# Reading a nanobody interface, edit by edit

The target is an SCP2 domain-containing protein from Actinomycetota.

Target sequence: MATVDECRVALRKLGEQFDEVDQASRSKHVVERSISCHIRDLGVTFYGRIHHGGLGPFDDSPPAGGGPAEVKLTIGSDDLVSLVNGELDMGRAVFSGRVKIDASFGDLLRLRKLL

Starting nanobody, numbered sequentially rather than by an antibody scheme: ELQLVESGGGLVQAGGSLTVSCAASGRPLSGYPVGWSRQAPGKERELVAGIKTDGRTNYADSVKGRFTISRDNAKNTLYLQMNSLKPEDTAMYYCAALGWGRDPRVPGGLAEYWGQGTQVTVSG

The predicted pose of the binder on its target:
């Protein structure tokens, strides 16, 4: 069981990995969206944004207005760390239910182009 | 492997209604996020409507209130009911499904399944 601080570090690393995605691909496929990452076993939720210039930063303050994020992720604390460290494949994790993605069909198609 | 075949397209007058169907075979459609896209001549393919695995739907603004997406899991079929059709709805309509983790050669494990399309022409 990873800590809340370890999850924050993992999310920062995820943003850094997003920066390594080709800029042309990001500009073509990424649409600005609010994003949340709920850590199943810790009961905390991190909030951030995805856009062509980056992913994050994440914090634990929900956006004003209180609505759900447009893209919602749910994952366990150890799985988040494993994902960022390259020890867990995103596609297989979503298929097995270890990572849950709740997004519109169109947003899922766009995310598929980046993975 | 999941295969998708659209049908039900045709010529319809403006203001009319038409339902297009997407028959799935090889795998149950209920396990996939699914949706409809369309491509008009000389334009890029655009998303029209989708259904998540939990049954929640979403629509493009251009079709909200006029189009209804539905899924019949027993018949393994996805539908798009189109009402109040306009000439700008003229397009090739494609159904699609997203697969997770079934082909290790697909990066990230996300596969796209598309049909060959069915033509809808709205005159008026």
């Amino acid at each position: 069981m990873a800590t809340v601080d370890e999850c924050r570090v993992a999310l920062r690393k995820l943003g850094e990995q997003f920066d390594e995605v080709d800029q042309a691909s990001r500009s073509k496929h990424v649409v600005e969206r609010s994003i949340s990452c709920h850590i199943r076993d810790l009961g905390v939720t991190f909030y951030g944004r995805i856009h062509h210039g980056g992913l994050g930063p994440f914090d634990d303050s929900p956006p004003a207005g209180g609505g759900p994020a447009e893209v919602k992720l749910t994952i366990g604390s150890d799985d988040l760390v494993s994902l960022v460290n390259g020890e867990l494949d995103m596609g297989r994790a979503v298929f097995s239910g270890r990572v849950k993605i709740d997004a519109s069909f169109g947003d899922l198609l766009r995310l598929r182009k980046l993975l | 492997e999941l295969q998708l075949v659209e049908s039900g397209g045709g010529l319809v007058q403006a203001g009319g209604s038409l339902t297009v169907s997407c028959a799935a075979s090889g795998r149950p459609l209920s396990g996939y996020p699914v949706g409809w896209s369309r491509q008009a001549p000389g334009k890029e393919r655009e998303l029209v409507a989708g259904i998540k695995t939990d049954g929640r739907t979403n629509y493009a603004d251009s079709v909200k209130g006029r189009f209804t997406i539905s899924r019949d899991n027993a018949k393994n079929t996805l539908y798009l009911q189109m009402n109040s059709l306009k000439p700008e709805d003229t397009a090739m309509y494609y159904c699609a499904a997203l697969g997770w983790g079934r082909d290790p050669r697909v990066p990230g494990g996300l596969a796209e399944y598309w049909g060959q399309g069915t033509q809808v022409t709205v005159s008026g």

Every structure and every effect on binding described here is computed, not measured.

## The CDR2 and CDR3 loops

The first variant carries A97Q, which swaps a methyl group at the base of the binder's CDR3 for a longer, polar amide. Ala97 has no contacts we can trust, because the starting design cannot be placed reliably on the target. The predicted change in binding is a decrease. The variant's placement is also uncertain, so contacts offer no explanation, and the start remains the working design.

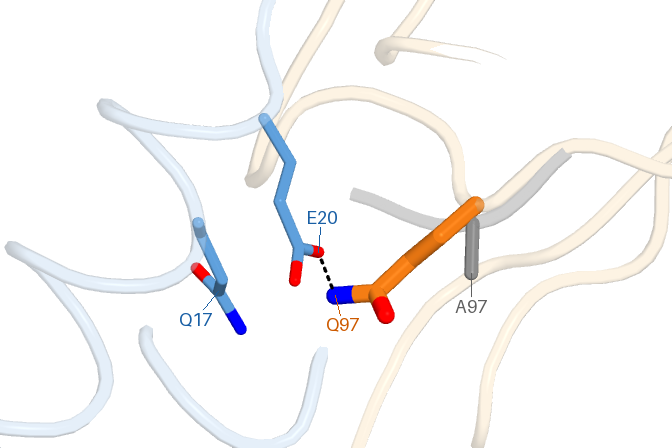
A97Q near target Gln17 and Glu20, with the old binder laid onto the new pose, the old side chain gray, the new one orange and target residues blue. Only one of the repeated predictions is pictured each time, with dashes for its possible hydrogen bonds; the discussion ignores those that don't recur across predictions.

Consider L110F with E112K, which turn a CDR3 leucine aromatic and reverse a nearby charge, at positions with no established partners. The pair is predicted to hurt binding. No dependable pose emerges to show which edit matters, and neither is kept.

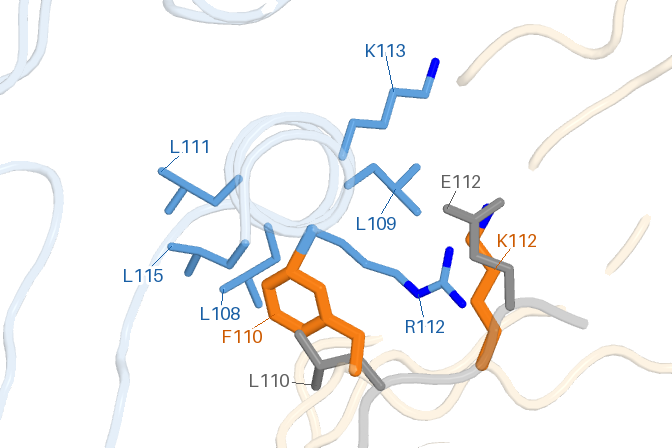
L110F and E112K with target Leu108, Leu109, Leu111, Arg112, Lys113 and Leu115.

N58V replaces a CDR2 amide with a branched hydrocarbon, while G108S gives a flexible CDR3 glycine a small polar side chain. What the old residues touch is unknown. Relative to the working design, predicted affinity decreases. The complex stays poorly defined, and both edits are dropped.

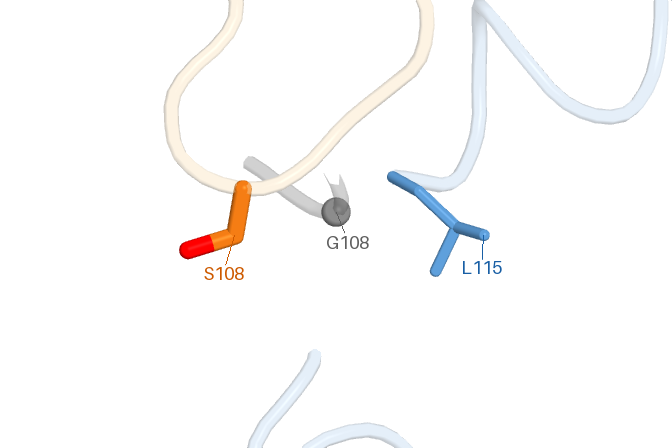
G108S near target Leu115, with the old binder laid onto the new pose.

G50A adds a methyl group to a CDR2 glycine whose surroundings are equally uncertain. The edit weakens modelled binding. Even a methyl can crowd a tight space, but without a credible pose that is only a guess. Gly50 stays.

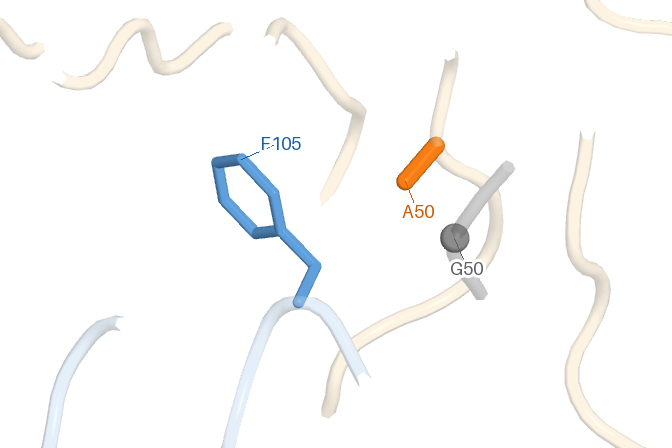
G50A beside target Phe105.

K52F in CDR2 and E112I in CDR3 each exchange a charged residue, with no assignable partner, for a hydrophobic one. The computed effect is a loss of binding. The added nonpolar surface does not settle the binder into a clear position, and the working design is unchanged.

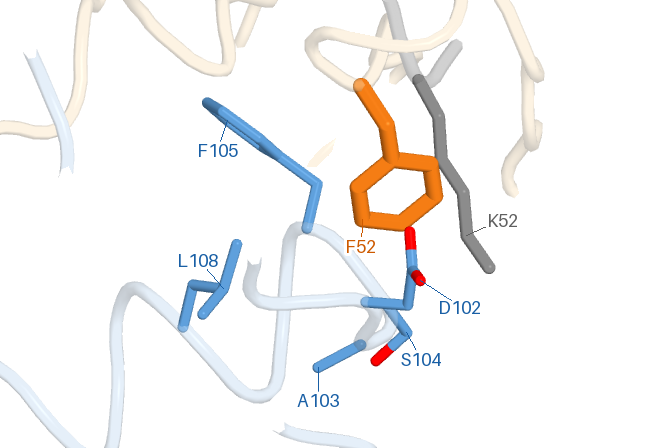
K52F with target Asp102, Ala103, Ser104, Phe105 and Leu108.

## CDR1 and the length of CDR3

Now take W100M and P107F, both at CDR3 positions whose contacts are undefined. One trades a broad indole ring for a flexible chain, and the other trades proline for an aromatic residue. Together they are expected to hurt binding. The variant's pose is too uncertain to suggest why, and it is set aside.

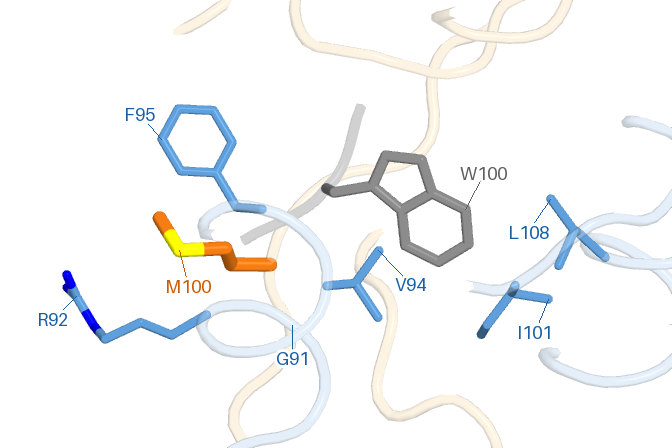
W100M with target Gly91, Arg92, Val94, Phe95, Ile101 and Leu108.

P33L puts a larger aliphatic side chain in CDR1, and L98E puts a negative charge in CDR3. Neither old residue has a reliable partner. Modelled affinity falls below that of the working design. Burying a carboxylate would be costly, but no trustworthy pose shows whether that happens. Neither edit is retained.

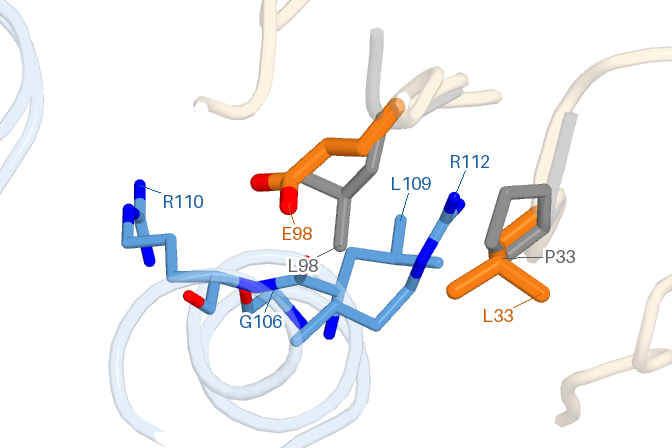
L98E and P33L near target Gly106, Leu109, Arg110 and Arg112, with the old binder laid onto the new pose.

P33S and V34A shrink adjacent CDR1 residues, again with no dependable contacts beforehand. The pair greatly improves predicted binding and enters the working design. The binder now has a well-defined pose, in which Ser33 lightly brushes target Phe105 and Leu108, and Ala34 just reaches target Phe105.

Such faint contacts seem too little for so large a gain. Replacing proline frees the backbone and restores an amide hydrogen, while alanine takes less room than valine, so the loop may fit more easily against the target's helix. Neither edit can be credited alone.

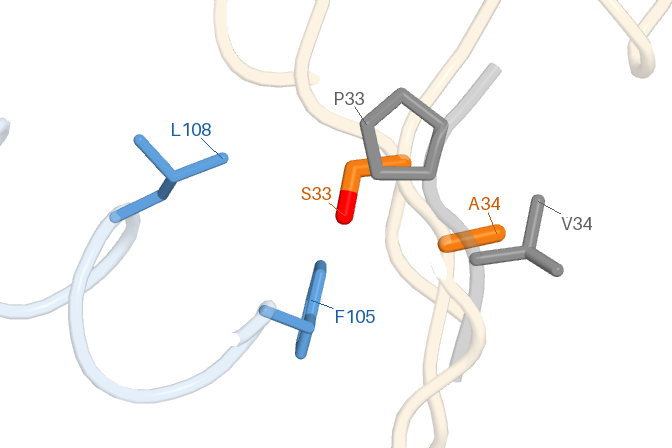
P33S and V34A beside target Phe105 and Leu108.

R102S and E112K both alter CDR3 charges. Binder Arg102 rests against target Arg92 despite their like charges, and binder Glu112 lies against target Leu109 and Arg112. The predicted change in binding is a large decrease. The pose becomes unreliable, and both edits are discarded. Lysine may be repelled by target Arg112, although losing the packing of binder Arg102 could also contribute.

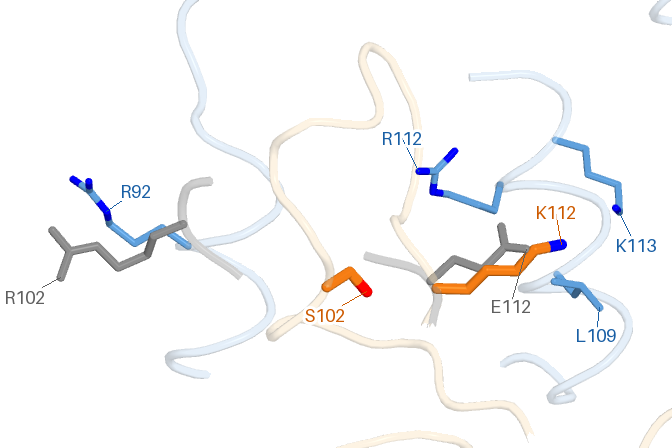
E112K and R102S near target Arg92, Leu109, Arg112 and Lys113, with the variant laid onto the earlier design's pose.

## The target helices around Phe105 and Arg92

Let's look at L98V, which shortens a CDR3 side chain by one carbon. Binder Leu98 sits against a hydrophobic helical patch made of target Phe105, Leu108 and Leu109. The edit is predicted to hurt binding.

Val98 touches the same residues, but probably fills the space less well. Elsewhere, binder Ser33 gains a hydrogen bond to the backbone of target Ala103, and binder Lys52 gains packing against target Asp102 and Ser104. Extra contacts need not make a better design, and Leu98 stays.

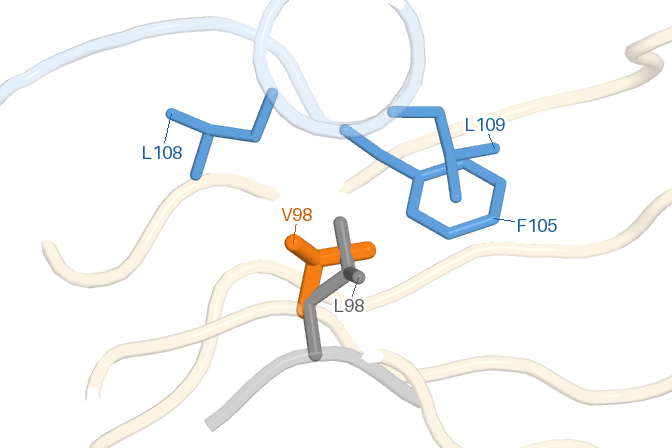
L98V against target Phe105, Leu108 and Leu109.

G50N in CDR2 and G101S in CDR3 both replace glycine with a polar residue. Binder Gly50 grazes target Phe105, while binder Gly101 skims target Gly91 and Arg92. Against the working design, computed affinity drops sharply. The variant has no dependable placement and is not kept. Alanine at position 50 was also unfavorable, so crowding there is plausible, but this pair does not isolate it.

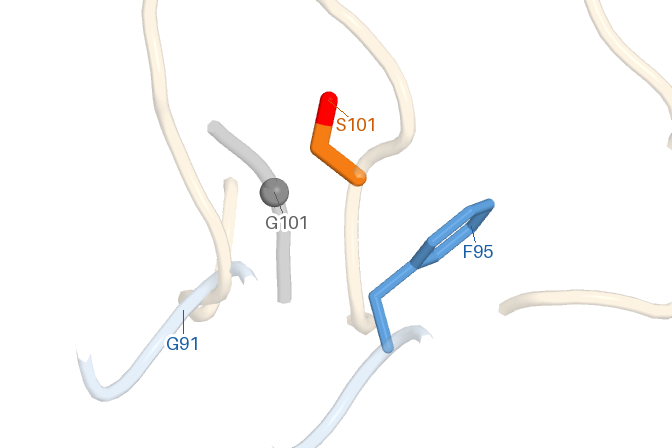
G101S near target Gly91 and Phe95, with the variant laid onto the earlier design's pose.

G101V changes only that CDR3 glycine, at the fringe of target Gly91 and Arg92. It improves predicted binding and joins the working design. Val101 makes the same glancing contacts, so these do not explain the gain. A compact, branched side chain may restrict the loop to a useful shape.

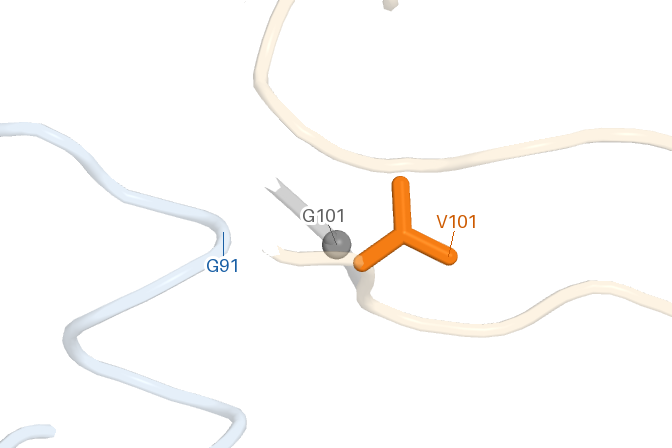
G101V beside target Gly91.

L98M and R102H bring an unbranched chain and an imidazole ring into CDR3. Binder Leu98 covers target Phe105, Leu108 and Leu109, and binder Arg102 now leans on target Arg92 and Phe95. The computed effect is weaker binding, so the working design stands.

Met98 keeps the leucine's partners and also reaches target Arg112. His102 packs against and hydrogen-bonds to target Arg92, but leaves Phe95. New hydrogen bonds run from binder Ser33 to the target backbone at Ala103 and Phe105, and from binder Lys52 to the backbone of target Glu70. However, Lys52 loses its salt bridge to target Asp102, and binder Leu47 and Glu112 lose packing against target Gly106 and Arg112, respectively. These losses may outweigh the new bonds, which partly just replace bonds to water.

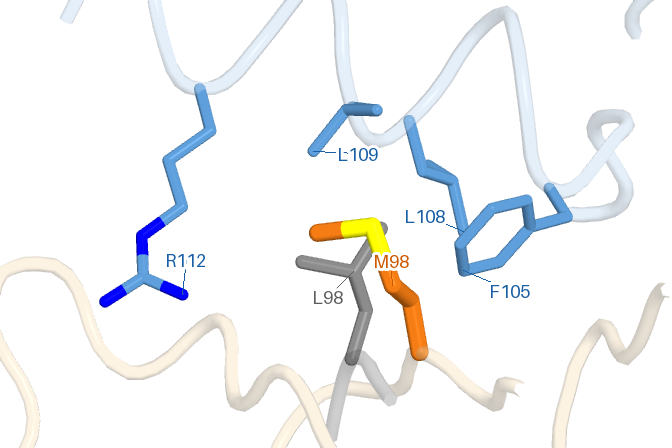
L98M with target Phe105, Leu108, Leu109 and Arg112.

Turn to G35I and L98Y, which add bulk in CDR1 and CDR3. Binder Gly35 is only just in contact with target Phe105, part of the patch that binder Leu98 covers. The pair is expected to hurt binding severely. No reliable pose remains, and both edits are dropped. Larger side chains converging on the same phenylalanine may hold the surfaces apart, though either edit could be responsible.

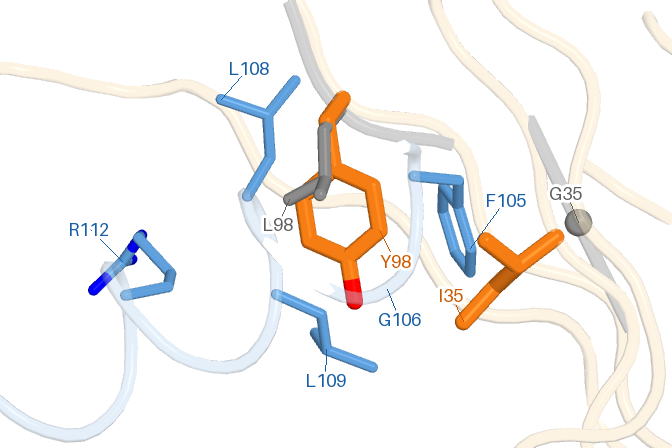
L98Y and G35I near target Phe105, Gly106, Leu108, Leu109 and Arg112, with the variant laid onto the earlier design's pose.

## CDR3 between target Val94 and Arg112

W100K replaces an aromatic ring with a charged chain, and G109N adds an amide further along CDR3. Binder Trp100 nestles against target Val94 and Ile101, while binder Gly109 lightly touches target Gly91. Predicted affinity falls far below that of the working design.

Lys100 lies against target Phe95 instead of the tryptophan's partners, and Asn109 makes no consistent contact. Lysine is probably a poor substitute for a broad ring on this nonpolar surface, and losing glycine may also strain the loop. Neither edit is carried forward.

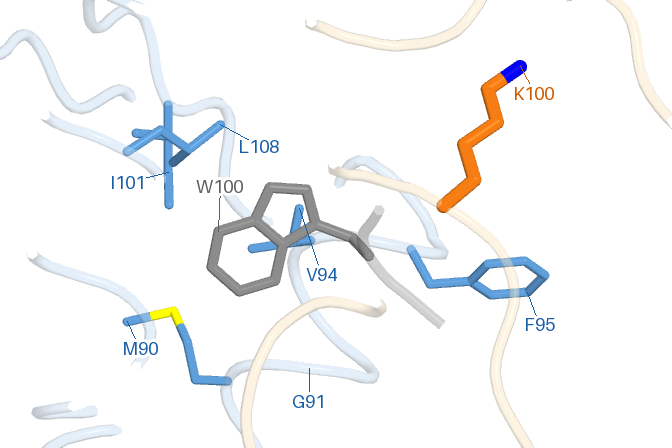
W100K with target Met90, Gly91, Val94, Phe95, Ile101 and Leu108.

V101S and L110T exchange hydrophobic CDR3 side chains for smaller ones bearing hydroxyls. Binder Val101 brushes target Gly91 and Arg92. Binder Leu110 packs against target Leu108 and Arg112, and its backbone hydrogen-bonds to that arginine. The pair greatly weakens modelled binding and is set aside.

Ser101 forms a backbone-to-backbone hydrogen bond with target Arg92, and binder Trp100 gains contact with target Gly91. Thr110 keeps the interactions with target Arg112 and adds a hydrogen bond to it, but no longer reaches target Leu108. The polar gains probably fail to repay the lost hydrophobic packing and whatever valine contributes to the loop.

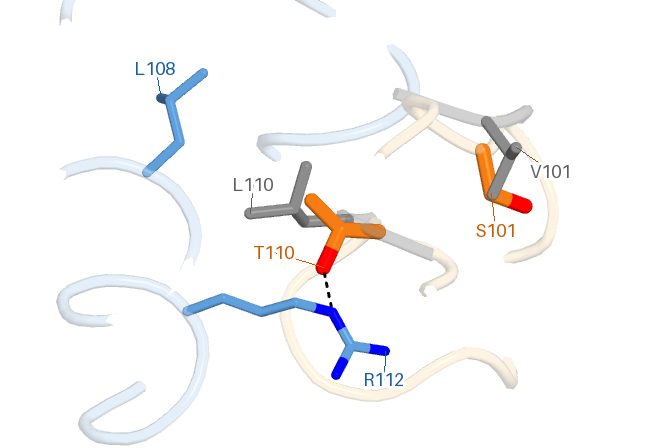
L110T and V101S, with target Leu108 and Arg112 drawn.

V101W puts the largest side chain where binder Val101 only skims target Gly91 and Arg92. The predicted change in binding is a decrease. Trp101 has the same marginal contacts, which suggests that its ring finds no useful surface to cover. Valine stays.

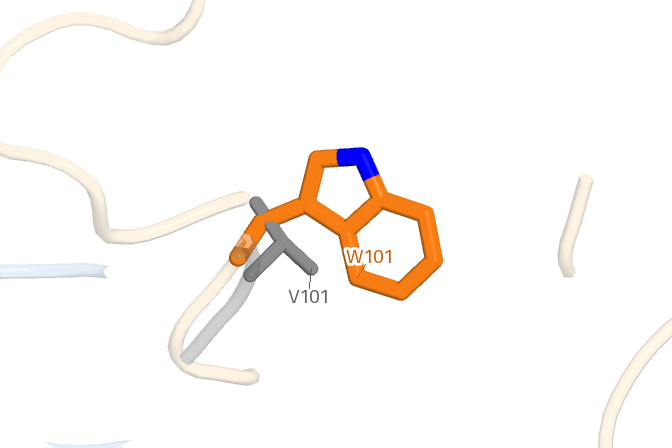
V101W, with no target residue close enough to be drawn.

Consider L98I with R102P, which move a side-chain branch and introduce a rigid ring in CDR3. Binder Leu98 rests on target Phe105, Leu108 and Leu109, and binder Arg102 on target Arg92 and Phe95. The pair is predicted to help binding and becomes part of the working design.

Ile98 keeps the patch and adds target Arg112, while Pro102 retains the arginine's partners. Binder Ser33 now packs against target Phe105, and binder Trp100 extends to target Met90 and Leu108. In exchange, binder Lys52 loses packing against target Ala103, and binder Glu112 loses a salt bridge to target Arg112.

Isoleucine preserves the volume that valine lacked, and proline may steady the loop while removing a positive charge beside target Arg92. Their contributions cannot be separated. The methionine variant also reached target Arg112, so that contact alone does not guarantee a gain.

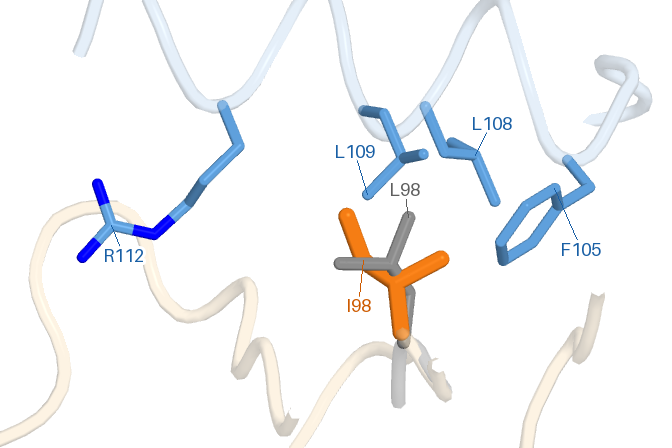
L98I against target Phe105, Leu108, Leu109 and Arg112.

## The whole interface

The best design of the series carries P33S, V34A, L98I, G101V and R102P. Its interface is modelled with confidence, and its predicted binding is far better than that of the start.

Final sequence: ELQLVESGGGLVQAGGSLTVSCAASGRPLSGYSAGWSRQAPGKERELVAGIKTDGRTNYADSVKGRFTISRDNAKNTLYLQMNSLKPEDTAMYYCAAIGWVPDPRVPGGLAEYWGQGTQVTVSG

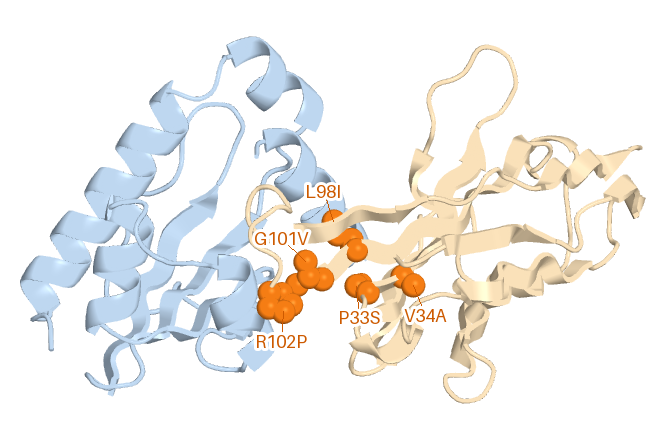
The whole final complex, with the target pale blue, the binder pale orange and side chains that differ from the start as orange spheres.

The predictions favor a binder that covers the target's hydrophobic helices with closely fitting side chains. Binder Ser33, Leu47, Ala96 and Ile98 gather around target Phe105, and framework Trp114 meets target Leu109. Binder position 98 suits a branched aliphatic residue of leucine's size. Position 100 appears to need a broad aromatic ring, here spanning target Met90, Val94, Ile101, Leu108 and Leu111. Binder Leu110 supplies nonpolar packing against target Leu111, Arg112 and Leu115, along with a backbone hydrogen bond to the arginine.

Around this core, the favored design offers complementary charges. Binder Lys52 and Arg56 form salt bridges with target Asp102, although Arg56 also lies near the like-charged target Lys72. Binder Glu112 rests against target Leu109 and Arg112. In the binder's loops, the predictions prefer the small Ser33 and Ala34 pair, valine at 101, and proline at 102 when paired with Ile98.

Single edits argue against shortening binder residue 98, placing tryptophan at 101 or, less certainly, enlarging Gly50. Paired edits suggest avoiding added bulk at 35 and 98, lysine at 100 or 112, and small polar residues at 101 and 110. Across these predictions, extra hydrogen bonds do not appear to make up for a poorer hydrophobic fit.